# Changing a minibinder against a bacterial sorting domain

The surface this binder covers is a stretch of β-strands studded with aromatic side chains, alongside a loop bearing two leucines and a lysine. It belongs to a bacterial secretion system C-terminal sorting domain-containing protein.

Target sequence: MYQNYPNPFNPSTTLRYSIPKESVVKLKIYNLLGKEVASLVNNSQPAGVYKYSFDGSNLSSGIYFIYLQAGDFVQTRKMTLLK

Starting binder, 65 residues: SEEEESLKFIARLVRIYGKKSPRIRELFDRFLRRVREDPERFNEDVERFLLAFMDELEKMEEEEQ

Folding the sequences together gives this model.
């Protein structure tokens, strides 16, 4: 998974990842309290490169976590919403 | 409850990453101690843990390059 761009963002950013083989993918956003604030992907995806726009218009400024799970692979990154 | 949701997320992260990193296990132990000592500051402790956790993950990624 690549760093989101732009970062910091206001109010939107692009999330980008690649998966090398077909996997059940979960792409979720959590706040600093570990609470899920968005679920962008929750389904099987073929191998490929994916891009998603995330809109933080209704969220407070702060740090958020991008959680990507593809099968048994998990990666987590942080992003900063700066309004 | 919201506290249960926070703990479930933290526990998932520690289960995944704690096997490879003694520092992440130490961060979690410290978190548990702080919550036990002052439960009223639970949310502050969650924030402190998650920020320190993410900093450690970034260091681990840099080392794997």
């Amino acid at each position: 998974m690549y760093q989101n761009y732009p970062n910091p963002f206001n109010p939107s950013t692009t999330l980008r990842y690649s998966i090398p083989k077909e996997s059940v993918v979960k792409l979720k956003i959590y706040n600093l309290l570990g609470k899920e604030v968005a679920s962008l992907v929750n389904n099987s995806q073929p191998a490929g490169v994916y891009k998603y726009s995330f809109d933080g218009s209704n969220l407070s400024s702060g740090i958020y976590f991008i959680y990507l799970q593809a099968g048994d692979f998990v990666q987590t990154r942080k992003m900063t919403l700066l309004k | 409850s919201e506290e249960e949701e926070s703990l479930k997320f933290i526990a998932r992260l520690v289960r995944i990453y704690g096997k490879k990193s003694p520092r992440i296990r130490e961060l979690f132990d410290r978190f548990l101690r702080r919550v036990r000592e002052d439960p009223e500051r639970f949310n502050e402790d969650v924030e402190r843990f998650l920020l320190a956790f993410m900093d450690e993950l970034e260091k681990m990624e840099e080392e794997e390059q």

Binder helix 1 runs from the target's loop (L33 to K35) across Y30 and Y67 to V74. Helix 3 covers the target's L32, L33 and F65, reaching as far as K78. Every structure and outcome here is computed, so even the believable ones are unmeasured predictions. Each candidate changes the template, meaning the best binder so far, and is compared with it.

1. Q: What does E5R do in helix 1, where the glutamate rests against target K35 and hydrogen-bonds to the backbone of target E36? A: Predicted binding is weaker, and the template stays. The arginine loses that hold and only grazes target G34. A positive charge is probably a poor neighbor for K35.

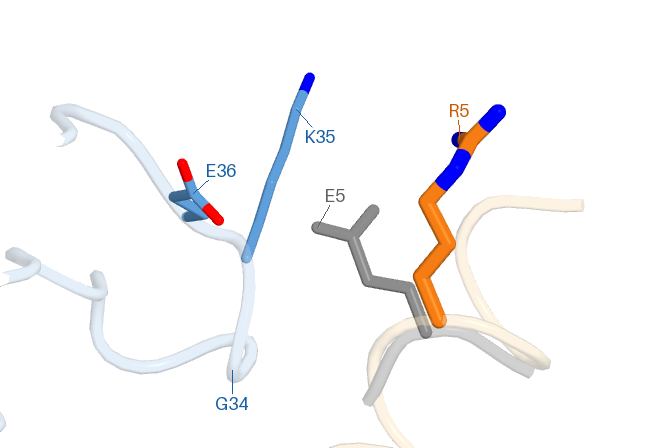
E5R near target G34, K35 and E36, with the old side chain in gray, the new one in orange and target residues in blue. The close-ups each come from a single predicted structure, whose polar contacts are dashed; the text goes by what most predictions agree on, which may be fewer bonds.

2. Q: E47, in helix 3, lies against target L32. How does E47K fare? A: It ranks better and becomes the template. The lysine touches both L32 and L33, and binder Y17 gains hydrogen bonds to target T76, including its backbone. Lysine's long hydrocarbon stem may suit the leucines better than glutamate does.

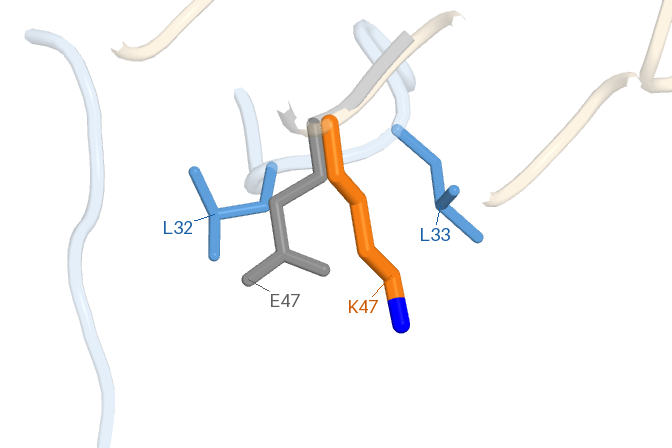
E47K beside target L32 and L33.

3. Q: Does K8R matter, at a helix 1 position with no steady target contact? A: The candidate ranks about the same and is not kept. Arginine makes no lasting contact either, although binder Y17 picks up a hydrogen bond to the backbone of target V74. Keeping the same charge away from the interface probably alters little.

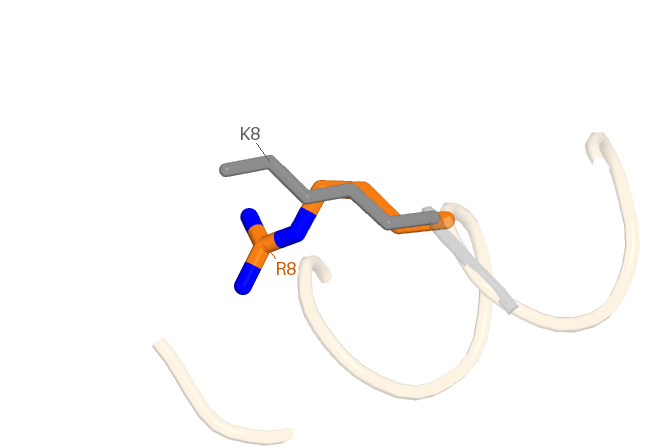
K8R, with no target residue close enough to draw.

4. Q: R12, in helix 1, hydrogen-bonds to target Y30 and leans on target Y67. What happens with R12F? A: The modelled interface deteriorates, so arginine stays. Phenylalanine still meets Y67 but cannot make the hydrogen bond, which may explain the result. Contacts also shift elsewhere: binder E2 and E5 lose links to target K35 and E36, while binder Y17 and E61 gain links to target V74 and Q75.

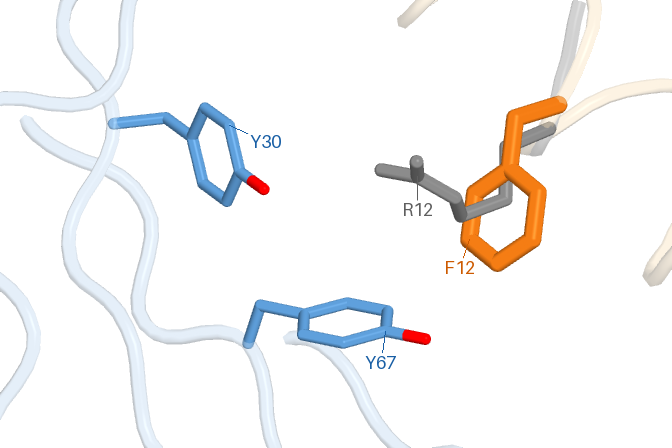
R12F with target Y30 and Y67.

5. Q: What about M54A, where the helix 3 methionine spreads over target F65, T76, R77 and K78? A: This is a better predicted binder and the new template. Alanine touches just F65 and K78, but binder L50 now reaches target L32, and binder L57 reaches T76. A smaller side chain may let the helix settle closer to the target.

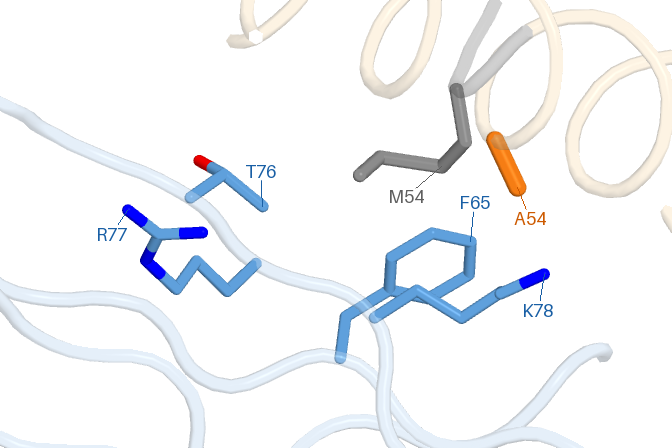
M54A against target F65, T76, R77 and K78.

6. Q: How do E5R and A54L do together? E5 contacts target K35 and the E36 backbone, while A54 sits against target F65 and K78. A: The pair ranks far worse and is dropped. R5 again only brushes target G34, and L54 has the same partners as alanine. E5R already hurt on an earlier template; leucine may add crowding, but it is not tested alone.

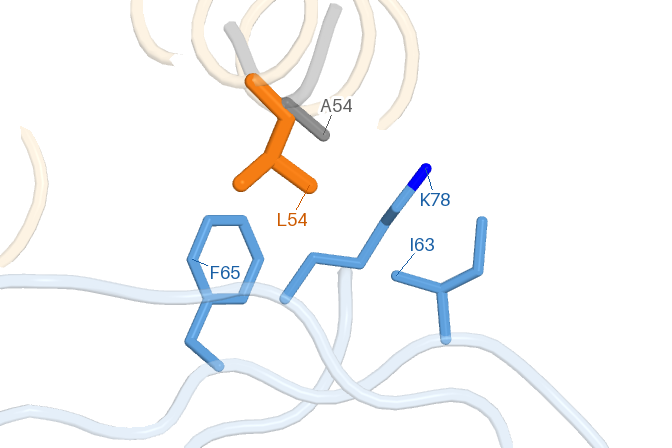
A54L among target I63, F65 and K78.

7. Q: S6, in helix 1, hydrogen-bonds to the backbone of target L33. What follows from S6A? A: Predicted binding is essentially unchanged, and the template stands. Alanine nestles against target G34, while binder E5 loses contact with target K35 and binder Y17 loses a hydrogen bond to target T76. Serine's hydroxyl appears dispensable, at least when its replacement is small.

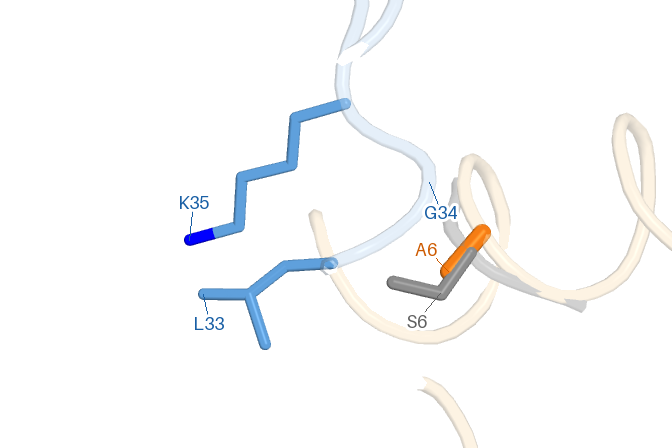
S6A beside target L33, G34 and K35.

8. Q: In helix 3, L50 touches target L32 and F65, and E61 forms a salt bridge with target R77. What comes of L50H with E61D? A: The candidate is predicted to bind far worse and is discarded. Both positions keep their partners, but binder E2 and E5 lose contacts at target K35 and E36. Polar histidine between two hydrophobic residues is a plausible cause, though the changes are not separated.

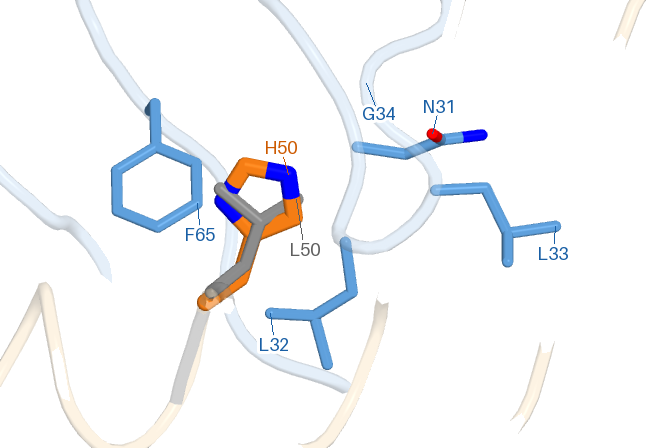
L50H with target N31, L32, L33, G34 and F65.

9. Q: How does S6H fare, replacing the serine that bonds to the backbone of target L33? A: Predicted binding is much weaker, so serine stays. Histidine keeps the hydrogen bond and presses against L33, which binder L50 now touches too, while binder E2 and E5 lose their hold on target K35 and E36. Since alanine is tolerated, the ring is probably too bulky this close to the loop.

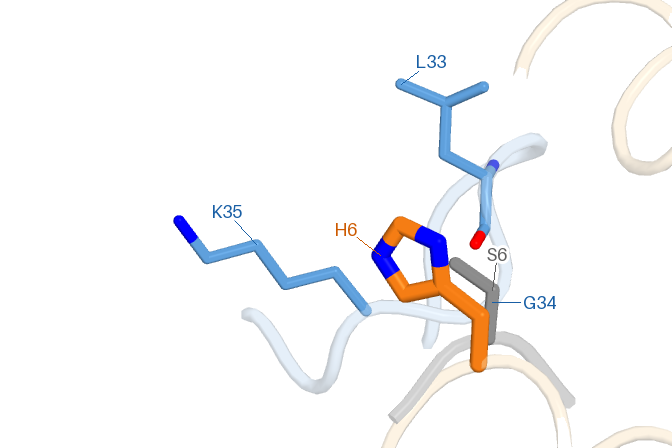
S6H beside target L33, G34 and K35.

10. Q: V46, in helix 3, rests on target L33. What is the effect of V46K? A: The ranking holds roughly level, and the change is not adopted. Lysine keeps the contact and adds a hydrogen bond to the L33 backbone, while binder S6 loses its own. Binder S6 and L50 gain loop contacts, and E5 loses its links to target K35 and E36. The gains and losses may simply cancel.

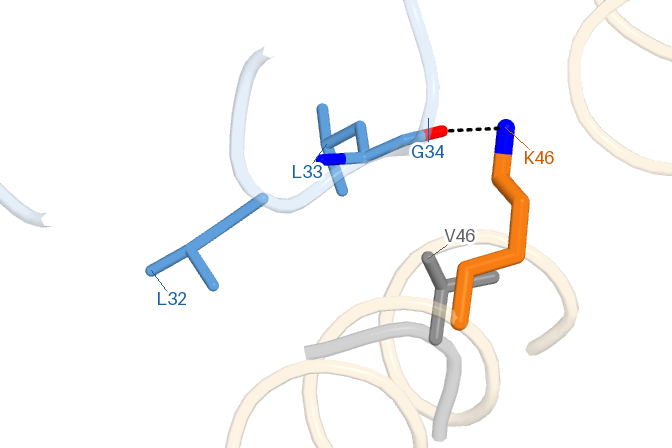
V46K near target L32, L33 and G34.

11. Q: What do Y17T and E58W do together? Y17, in helix 1, lies against target T76 and hydrogen-bonds to it, backbone included; E58, in helix 3, forms a salt bridge with target K78. A: The result is a far poorer predicted binder, and neither is kept. T17 makes no steady contact, W58 rests on K78 without a salt bridge, and binder E5 loses its contacts. Threonine is probably too short to replace tyrosine, but tryptophan may share the blame.

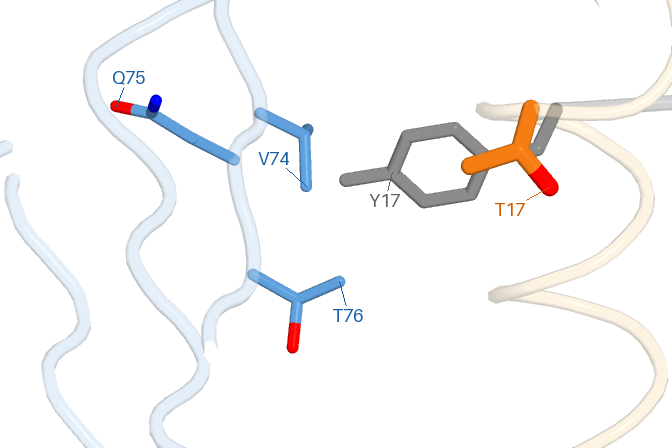
Y17T opposite target V74, Q75 and T76.

12. Q: What happens when E58M alone replaces the glutamate paired with target K78? A: There is no real difference in predicted binding, and the template is unchanged. Methionine lies along K78 without pairing with its charge. The salt bridge therefore seems replaceable, which points toward Y17T in the previous candidate without clearing the bulkier tryptophan.

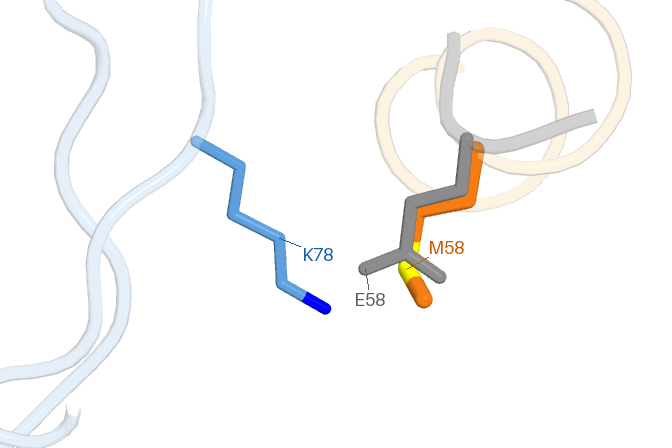
E58M beside target K78.

13. Q: A54 touches target F65 and K78. How does A54S compare? A: It ranks about the same, and alanine stays. Serine meets the same residues. Together with the methionine and leucine candidates, this suggests that size matters more here than a little polarity.

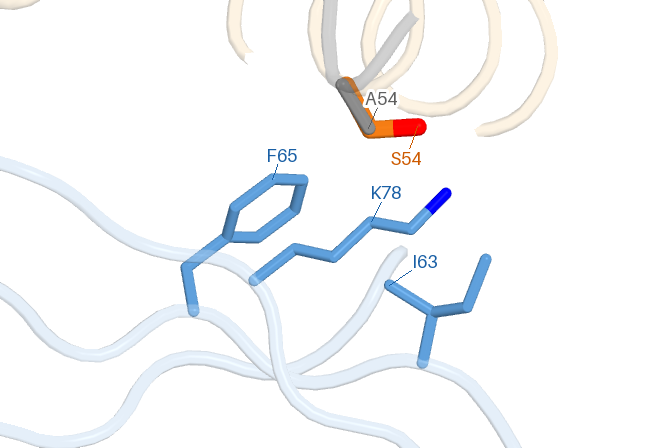
A54S among target I63, F65 and K78.

14. Q: In helix 3, K47 lies across target L32 and L33, and L57 contacts target T76. What do K47S and L57H bring? A: The modelled interface deteriorates sharply, and the pair is dropped. S47 trades its packing for a hydrogen bond to the L32 backbone, H57 scarcely reaches T76, and binder Y17 loses a hydrogen bond to T76. Lost nonpolar contact at either position could be responsible.

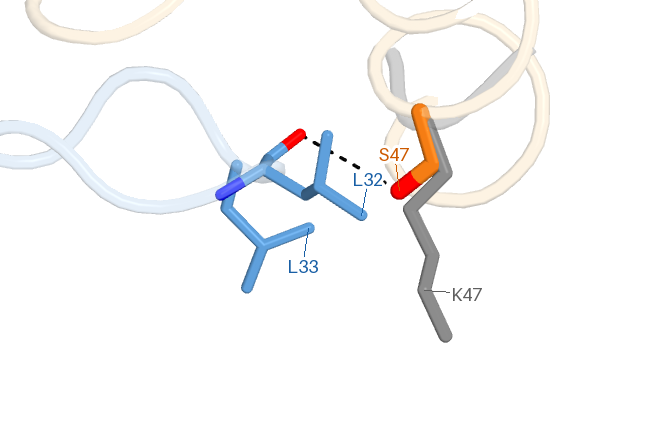
K47S beside target L32 and L33.

15. Q: What about S6A with I16V, both in helix 1? S6 bonds to the backbone of target L33, and I16 touches target V74. A: Predicted binding is stronger, and both changes enter the template. A6 sits against target G34 and V16 still meets V74, while binder E2 and E5 lose contacts at target K35 and E36. S6A alone made no difference on the same template, so the gain likely comes from I16V or the combination. The contacts do not show why.

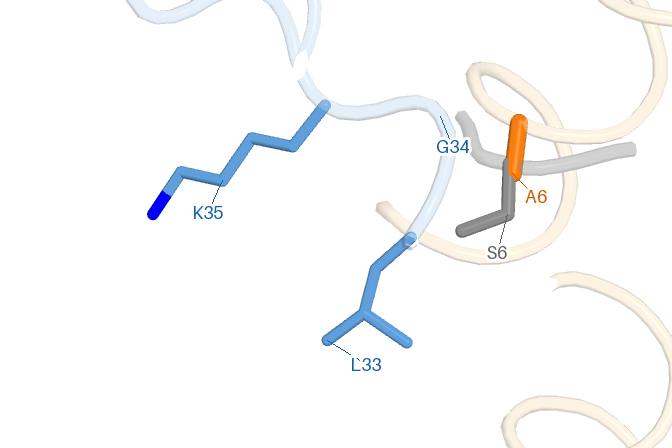
S6A with target L33, G34 and K35.

16. Q: K8 still has no steady target contact. What does K8R do on this template? A: Once more the ranking hardly moves, and lysine stays. Arginine finds no lasting partner. Binder E5 regains its contacts with target K35 and the E36 backbone, but also comes near E36's matching negative charge, which may offset any benefit.

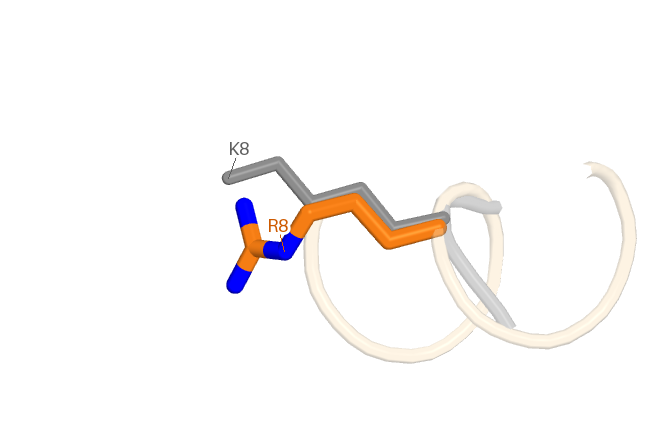
K8R, with no target residue within drawing range.

17. Q: In helix 3, D55 has no steady target contact and E58 pairs with target K78. What results from D55E with E58D? A: The candidate is predicted to bind about as well and is not adopted. E55 finds no partner, while D58 touches K78 and keeps the salt bridge. Binder A54 loses contact with K78, and binder L57 with target R77. Preserving both charges probably keeps the effect small.

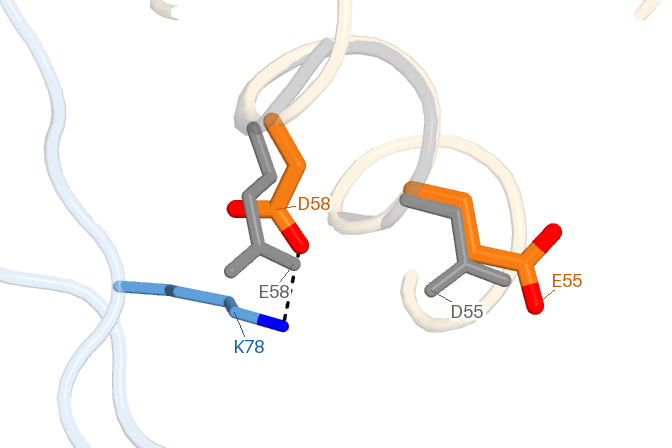
E58D and D55E near target K78.

The best design overall is candidate 15, carrying S6A, I16V, E47K and M54A. It ranks far better than the starting binder, and its interface is predicted with confidence.

Final binder: SEEEEALKFIARLVRVYGKKSPRIRELFDRFLRRVREDPERFNEDVKRFLLAFADELEKMEEEEQ

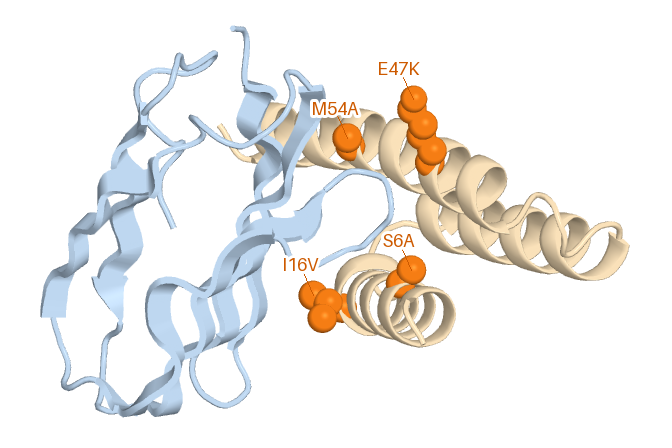
The final complex, with the target in pale blue, the binder in pale orange and side chains that differ from the start as orange spheres.

So what does this target want? The predictions favor a largely nonpolar center: binder F9 over target Y30, G34, F65 and Y67, binder L50 and F53 on target F65, and binder N43, V46, K47 and L51 around the loop leucines. Along the strand from target V74 to K78, they favor V16, a long hydrogen-bonding Y17, and leucines at 13 and 57. Several of these residues are never varied, or only in pairs, so their individual importance is inferred.

The predictions also favor small side chains at binder positions 6 and 54, lysine over glutamate at 47, and arginine over phenylalanine at 12. Binder E58 and E61 pair with target K78 and R77, though 58 also accepts methionine, and positions 8 and 46 tolerate the changes tried. The changes to avoid are a positive charge at 5, bulk at 6 or 54 and, more tentatively, a short side chain at 17 or polar replacements for the leucines at 50 and 57.